A binder for this site had to solve a mixed chemical problem: covering aromatic and aliphatic side chains displayed on helices while satisfying the charged and polar groups among them. The target was a DUF3347 domain-containing protein from Dysgonomonas, and the binder was a nanobody. All structures and effects on binding were computed rather than measured, and may be mistaken.

Target sequence: MKRLLILFVAVLGLGASSYAQNDYDVLWVLNNKSTFETVAEYVNATSNQKEYMRAIFYDSIEKLKSALIDNDKEAAEKALFFNLANVRSVLSEKQYRKYLTILNTTINDQQGKYMASK

Starting nanobody: EVQLVESGGGVVQPGGSLRLSCAASGFTIGSYIMYWYRQAAGIERELIASISSSGSPTYVDSVKGRFTISRDNSENTMYLQMNSLRAEDTGLYYCAKVYFDWRSSKHYFDFDLYWGQGTLVTVSS

A model of the two together, with the target as the first chain:
């Protein structure tokens, strides 16, 4: 059941103009406490790993916000890669594969909803 | 050229203190999450502390309350203050940051870490 990551993402109120049409928009979805806890549970993160992930997620969304303020799409994409690279440093290979699965599913769902709203 | 140079290791008695330094060049330390790892003989490297871009620290439980990570952006240097040292803290200590070339890292498995050479900490009586 992926309802928490997919449906709650869609409902989080990004607004019509902020529908997730870019991969990096997944970072907004991941900045929800309930979503974060579900992701951490799905990858079987230890409590230490969760603390590192929480810090990574916070830094990632702050970099995205700064990039969007500057209208810098390249920097916005770098914020997503910042998240991925740092999470890879914290999680085992098996855990990281699960993390990529959740992110890819979430990104695809968001892009499908964007296309449907046009 | 990215370089990370650790220093400050040495021999200390249990209960003692050491301050490790990680001098960085080729990038701005405050733009990355910086990590400390340690490696005891015959064991994999263990992540023990990080400092975020905003300066927020994170620690593993075994070092909380004894180790303090910090950085000086003007000197492009990170530090690890280690207090109340124990025999199990013995090992080679590395600082690290993530590497990615976003232009070539479109495959999410192309990430790697830059490491320093390590500085040896020996806690023994």
């Amino acid at each position: 059941m992926k309802r928490l990551l997919i449906l709650f993402v869609a409902v989080l109120g990004l607004g019509a103009s902020s529908y997730a049409q870019n991969d990096y928009d997944v970072l907004w979805v991941l900045n929800n406490k309930s979503t974060f806890e579900t992701v951490a549970e799905y990858v079987n993160a230890t409590s230490n790993q969760k603390e590192y992930m929480r810090a990574i997620f916070y830094d990632s969304i702050e970099k995205l916000k700064s990039a969007l303020i500057d209208n810098d799409k390249e920097a916005a994409e770098k914020a997503l890669f910042f998240n991925l690279a740092n999470v890879r440093s914290v999680l085992s290979e098996k855990q990281y594969r699960k993390y990529l699965t959740i992110l890819n599913t979430t990104i695809n769902d968001q892009q499908g909803k964007y296309m449907a709203s046009k | 050229e990215v370089q990370l140079v650790e220093s400050g290791g040495g021999v200390v008695q249990p209960g003692g203190s050491l301050r490790l330094s990680c001098a960085a060049s080729g990038f701005t330390i405050g733009s990355y999450i910086m990590y400390w790892y340690r490696q005891a003989a015959g064991i994999e490297r263990e992540l023990i502390a990080s400092i975020s871009s905003s300066g927020s620290p994170t620690y593993v439980d075994s070092v909380k309350g004894r180790f303090t990570i910090s950085r000086d952006n003007s000197e492009n240097t990170m530090y690890l203050q280690m207090n109340s040292l124990r025999a199990e803290d013995t090992g080679l200590y590395y600082c690290a940051k993530v590497y990615f070339d976003w232009r070539s890292s479109k495959h999410y498995f192309d990430f790697d870490l830059y490491w320093g050479q390590g500085t040896l900490v020996t806690v023994s009586s």

Numbering runs sequentially along each chain, not by an antibody scheme, and residues belong to the nanobody unless marked as the target's. Each step was made from, and compared with, the best design so far, called the parent sequence.

The first step combined Y35R and Y108N. Tyr35 in CDR1 had hydrogen-bonded to target Asn86, and Tyr108 in CDR3 had rested on target Phe81 and Leu84. The variant scored far below the parent sequence. No reliable pose emerged, but a long, charged arginine may have fitted poorly in place of Tyr35.

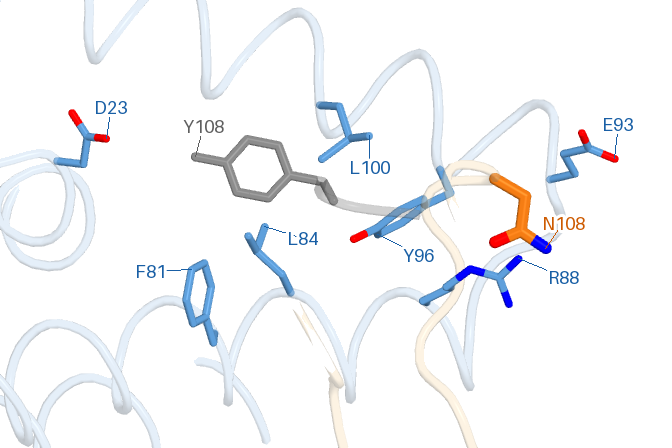
Y108N near target Phe81 and Leu84, with the old side chain gray, the new one orange and target residues blue. Each close-up shows one of several predicted models, with close polar atoms joined by dashes; the description keeps to bonds found in a majority of the models.

Next came S31A and Y32R in CDR1. The Ser31 backbone had hydrogen-bonded to target Lys63, while Tyr32 had only grazed target Phe82. The calculation strongly disfavored the pair and could not place the nanobody with confidence. Since alanine retains the backbone groups, one possible cause was the new positive charge near target Lys63.

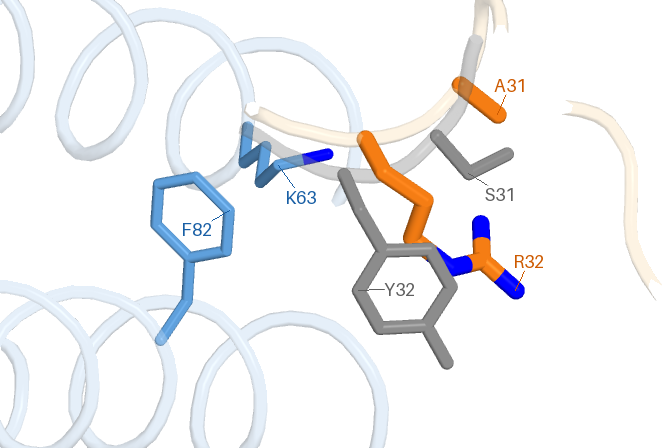
S31A and Y32R beside target Lys63 and Phe82.

The third step brought together S31R, S54R, F100L and F111M. Ser31 had bonded to target Lys63, and Ser54 in CDR2 had brushed target Tyr58 and Asp59. In CDR3, Phe100 had covered target Phe81 and Ala85, and Phe111 target Leu84, Ala85 and Arg88. Predicted binding was far worse, with no dependable pose. Losing aromatic surface and adding bulky cations could both have contributed.

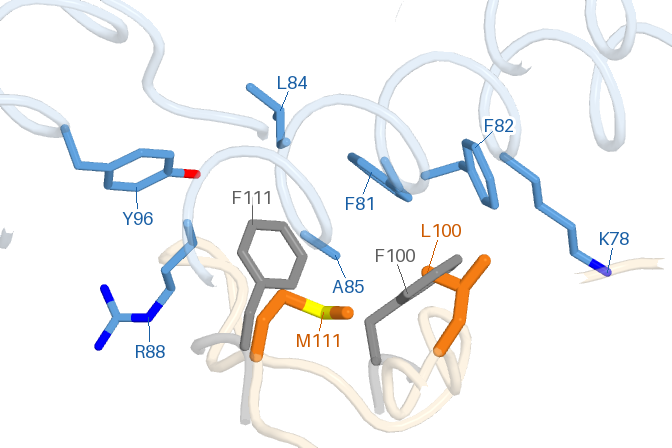
F100L and F111M near target Phe81, Leu84, Ala85 and Arg88.

F100Y and Y108T altered two CDR3 rings that had shared target Phe81, with Phe100 also touching target Ala85 and Tyr108 target Leu84. The pair was predicted to stabilize the complex and was carried forward. Tyr100 stayed on target Ala85, Thr108 made no lasting contact, and Lys106 and Phe111 now reached target Phe81. The loop appeared to have redistributed its packing, although neither substitution could be credited alone.

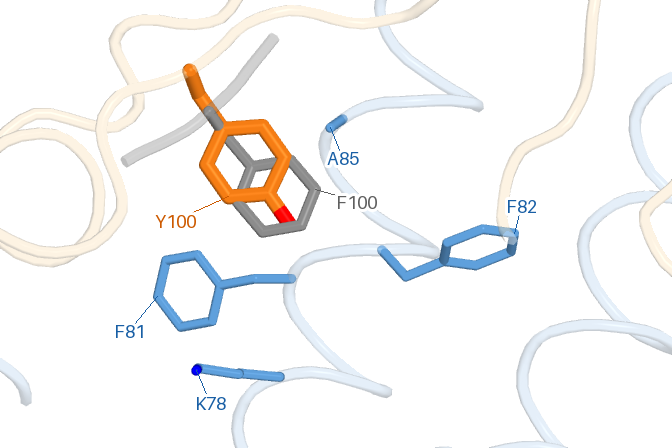
F100Y with target Lys78, Phe81, Phe82 and Ala85.

The fifth step paired F109A with F111L. Both CDR3 phenylalanines had lain against target Phe81 and Leu84, and Phe111 also against target Ala85 and Arg88. This variant was strongly disfavored. Its position was uncertain, but the smaller side chains plausibly left that nonpolar patch poorly covered.

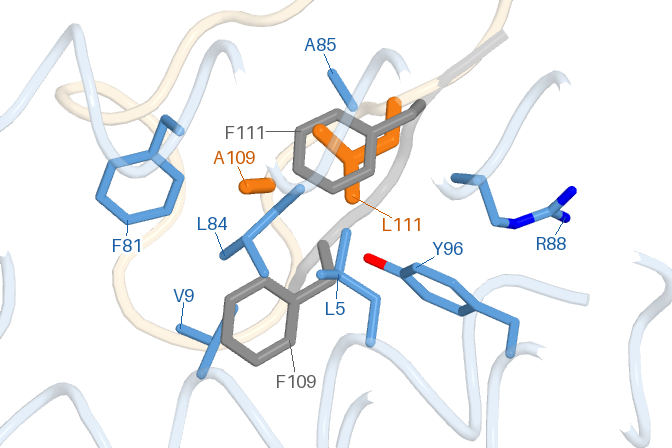
F109A and F111L near target Phe81, Leu84 and Arg88.

I33F, Y35V, Y59F and F109V spanned all three loops. Ile33 had contacted target Ile56, Phe82 and Asn86, and Phe109 target Phe81 and Leu84. Hydrogen bonds had joined Tyr35 to target Asn86 and, through backbone, Tyr59 to target Asn48. The set was predicted to destabilize the complex greatly, and no trustworthy arrangement was found. Valine could not supply the hydroxyl of Tyr35, and a ring at position 33 may have caused crowding.

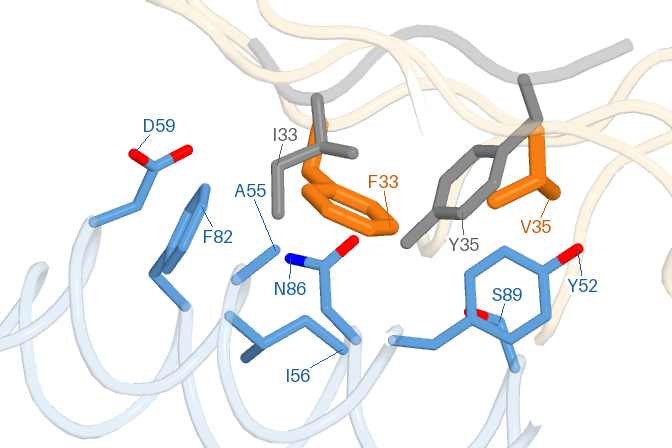
I33F and Y35V facing target Ile56, Phe82 and Asn86.

The seventh step introduced S53Y, T58M, K106W and L113T. In CDR2, Ser53 had hydrogen-bonded to target Asp59, and Thr58 had leaned on target Glu51 and Tyr52. In CDR3, Lys106 had met target Phe81, and Leu113 target Ser89. The result scored far below the parent sequence and lacked a settled pose. Enlarging three contact residues at once may have exceeded the available room.

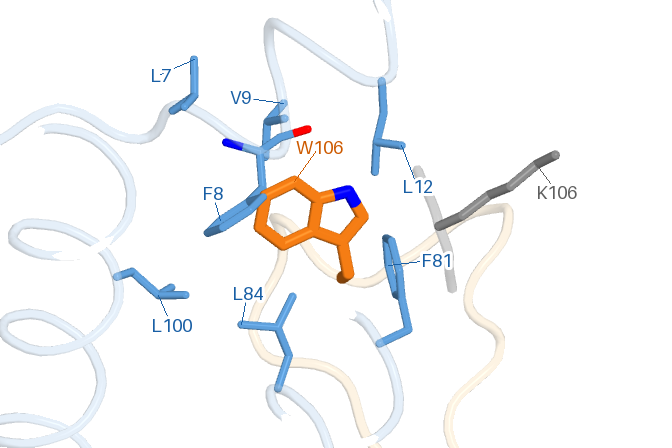
K106W near target Phe81, Leu84 and Leu100.

H107N and F109A followed. His107 had no persistent partner, whereas Phe109 had covered target Phe81 and Leu84. The variant was predicted to bind much worse. Asn107 and Ala109 merely brushed target Met1 and Lys2, respectively, suggesting that this part of CDR3 had lost its seat on the helical patch.

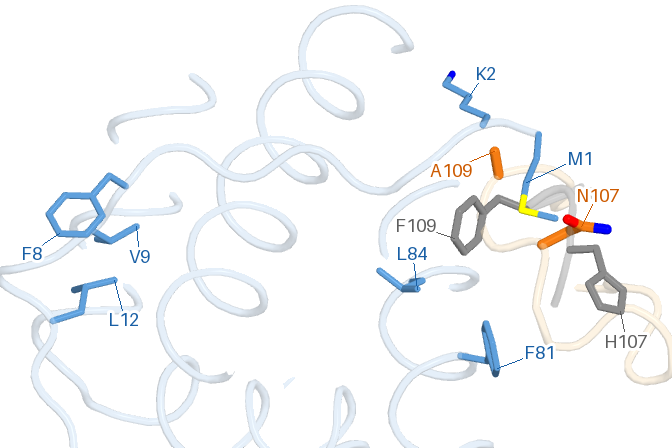
H107N and F109A with target Met1, Lys2, Phe81 and Leu84.

The ninth step made V98P and K106N in CDR3, where Val98 had sat against target Ala85 and Asn86, and Lys106 against target Phe81. The calculation heavily disfavored it and left the binding geometry unresolved. Proline may have distorted the base of the loop, while asparagine lacked the long hydrocarbon stretch that lysine can lay on a ring.

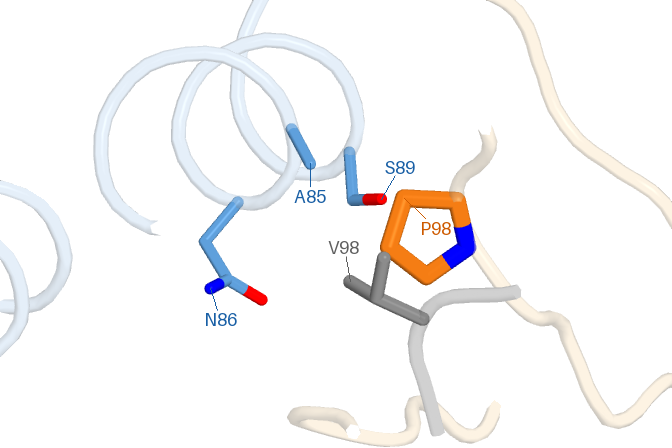
V98P beside target Ala85, Asn86 and Ser89.

S50T was then combined with F111M. Ser50 in CDR2 had touched target Tyr52, and Phe111 had nestled among target Phe81, Leu84, Ala85 and Arg88. A large destabilization was predicted, without a credible pose. Even an extra methyl group, or a flexible chain in place of a flat ring, could have spoiled a close fit.

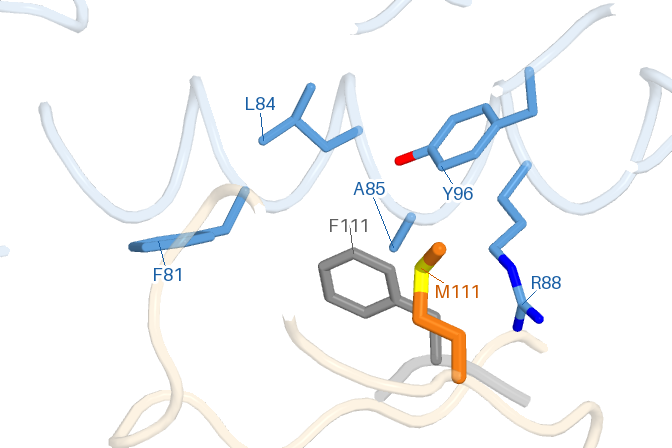
F111M among target Phe81, Leu84, Ala85 and Arg88.

The eleventh step joined S56I in CDR2 to K106R in CDR3. Ser56 had made no consistent contact, and Lys106 had rested on target Phe81. This variant scored above the parent sequence and replaced it. Ile56 packed against target Tyr58, and Arg106 remained on target Phe81. Nearby, Ser52 gained a hydrogen bond to target Asp59, while Ser54 gained a backbone bond to that aspartate and contact with target Tyr58. The isoleucine may have helped seat CDR2, though its effect was not separated from the arginine's.

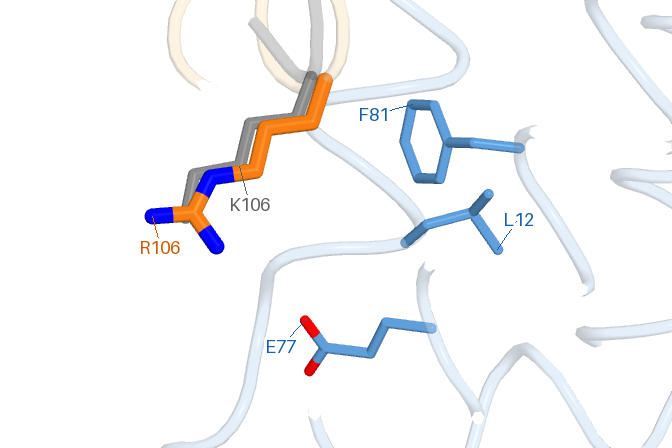
K106R with target Leu12, Glu77 and Phe81.

S53E and F109A came next. Ser53 had hydrogen-bonded to target Asp59, and Phe109 had touched target Phe81 and Leu84 along with the target's N-terminal Leu5, Phe8, Val9 and Leu12. The pair was predicted to bind worse. Glu53 kept the backbone bond, contacted target Phe82 and formed a salt bridge with target Lys63, but put negative charge beside target Asp59. Ala109 had no stable contact, and Ser31 and Ser52 lost their hydrogen bonds, although Val60 gained a backbone bond to target Tyr52. Repulsion and lost packing probably outweighed the gains.

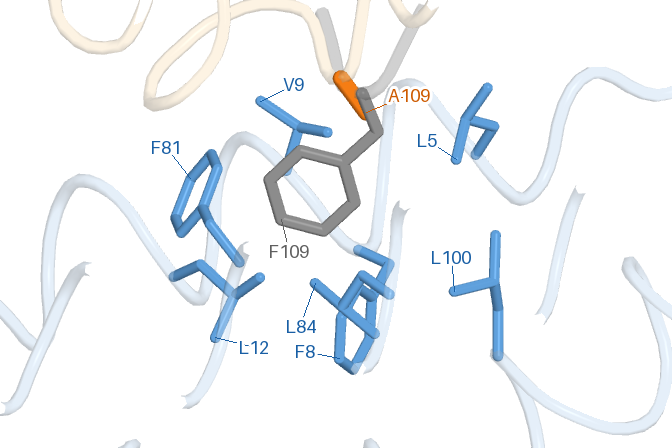
F109A with target Phe8, Val9, Phe81 and Leu84.

The thirteenth step tested S52Y with F111M. Ser52 had bonded to target Asp59, and Phe111 had occupied its site at target Phe81, Leu84, Ala85 and Arg88. The variant scored far below the parent sequence and could not be positioned reliably. Tyrosine may have been too large for the serine cluster, and the ring at position 111 was again missing.

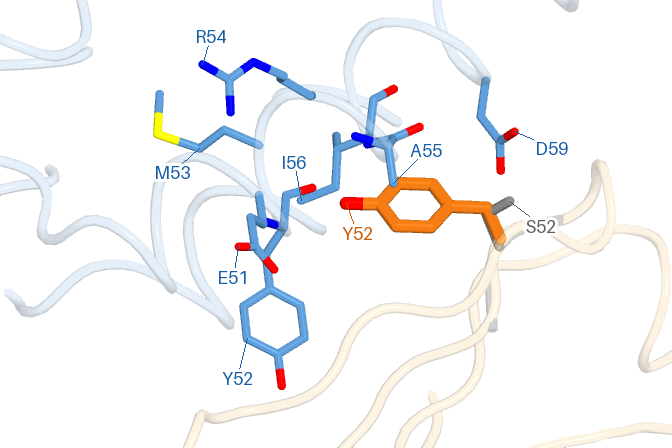
S52Y near target Ala55, Ile56 and Asp59.

S31D, P57T, S104R and F109L were made together. Ser31 had its backbone bond to target Lys63, Pro57 and Ser104 had no regular partners, and Phe109 had bridged target Phe81 and Leu84 and the target's N-terminal segment. The calculation favored this set, which became the parent sequence. Asp31 kept the backbone bond, while Thr57 and Arg104 still lacked steady contacts. Leu109 packed against target Phe81 and Leu100 and made a backbone hydrogen bond with target Tyr96. This reseating may have helped, as may an acid near target Lys63, although no salt bridge appeared there.

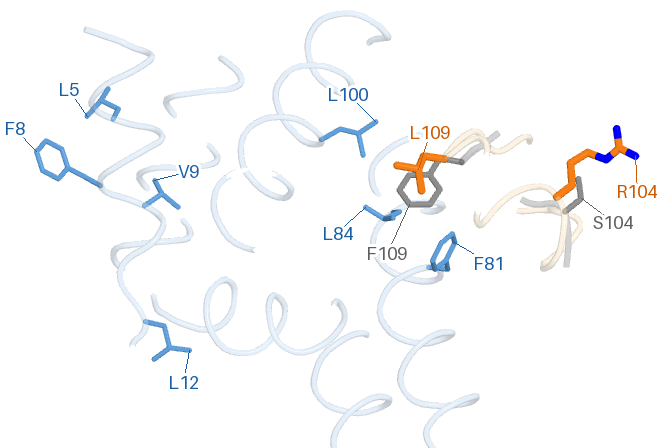
F109L and S104R with target Phe81, Leu84 and Leu100.

The fifteenth step comprised I33E, S50G, Y59A and F111L. Ile33 had lain on target Ile56, Phe82 and Asn86, Ser50 on target Tyr52, and Phe111 on the patch around target Leu84. Tyr59 had a backbone bond with target Asn48. Much weaker binding was predicted, and no convincing pose remained. Placing a carboxylate against nonpolar residues was probably costly, and the other substitutions all removed side-chain bulk.

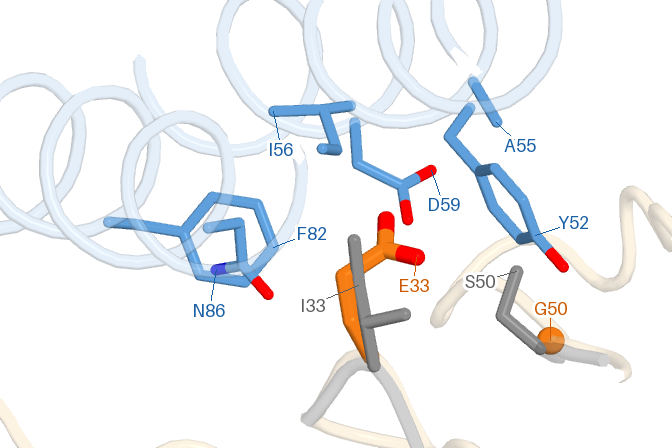
I33E and S50G near target Tyr52, Ile56 and Phe82.

S53D and T58Q changed CDR2, where Ser53 had bonded to target Asp59 and Thr58 had contacted target Glu51 and Tyr52. They were predicted to destabilize the complex severely. Gln58 kept the same neighbors, but Asp53 lost the hydrogen bonds to target Asp59 and sat close to its like charge, while forming a salt bridge with target Lys63. Asp31 and Ser54 lost backbone bonds, and Ser54 also left target Tyr58. New framework contacts with target Val90 and Asn48 did not compensate. As with glutamate, repulsion at position 53 was a likely cause.

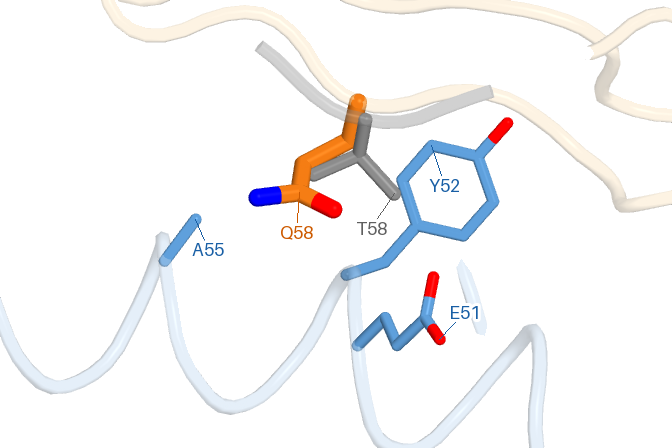
T58Q beside target Glu51, Tyr52 and Ala55.

The seventeenth step combined D31R and V98I. Asp31 had made the backbone bond to target Lys63, and Val98 had touched target Ala85 and Asn86. The variant scored below the parent sequence. Both new residues kept those contacts, but framework Tyr37 lost its hydrogen bond to the backbone of target Ser89. The larger isoleucine may have shifted the packing, or the arginine may have been repelled by target Lys63.

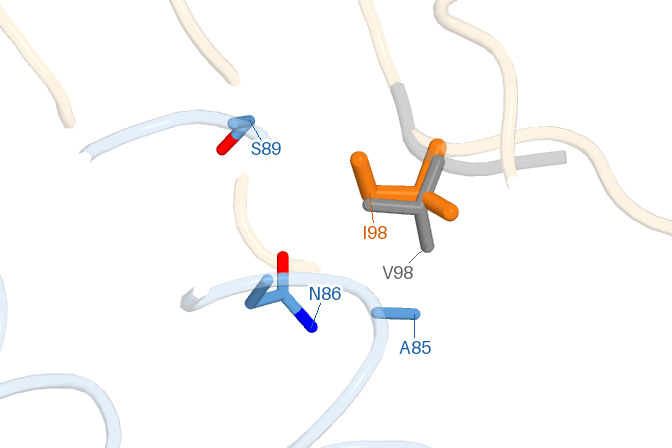
V98I with target Ala85, Asn86 and Ser89.

The best design was therefore that of the fourteenth step, carrying S31D, S56I, P57T, F100Y, S104R, K106R, Y108T and F109L. It scored far above the starting nanobody, and its interface was modelled with confidence.

Final sequence: EVQLVESGGGVVQPGGSLRLSCAASGFTIGDYIMYWYRQAAGIERELIASISSSGITTYVDSVKGRFTISRDNSENTMYLQMNSLRAEDTGLYYCAKVYYDWRRSRHTLDFDLYWGQGTLVTVSS

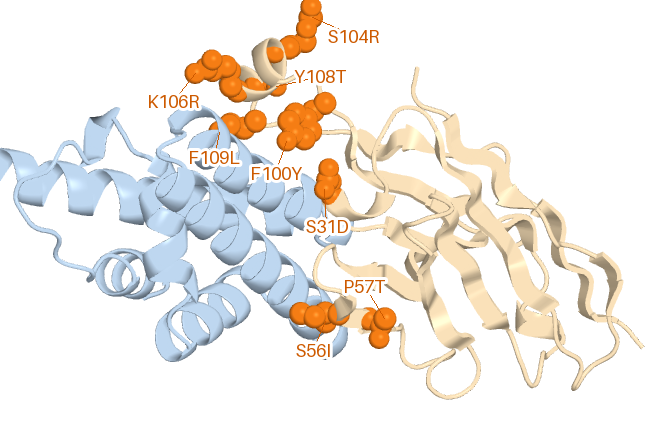
The final complex, with the target pale blue, the nanobody pale orange and side chains that differ from the start as orange spheres.

Taken together, the predictions favored nonpolar cover from CDR3 over target Phe81, Leu84 and Ala85. Val98, Tyr100, Trp102 and Phe111 supplied it, with a sizeable hydrophobic residue at 109 and a long side chain at 106. In the final model, Arg106 and Asp110 added salt bridges to target Glu77 and Arg88, respectively. Around target Asp59, the favored arrangement was small hydrogen-bonding serines at 52 to 54, flanked by a nonpolar residue at 56 against target Tyr58. Ile33 packed on target Ile56 and Phe82, Tyr35 and Tyr37 bonded to target Asn86 and Ser89, and Leu47, Ser50 and Thr58 surrounded target Tyr52.

The predictions disfavored variants with acids at 33 or 53, bulky residues in the serine cluster, arginine in CDR1, alanine at 109 or a nonaromatic replacement for Phe111. Because every step changed several residues, these preferences remained inferences from combinations, best supported where they recurred, as at positions 53, 109 and 111.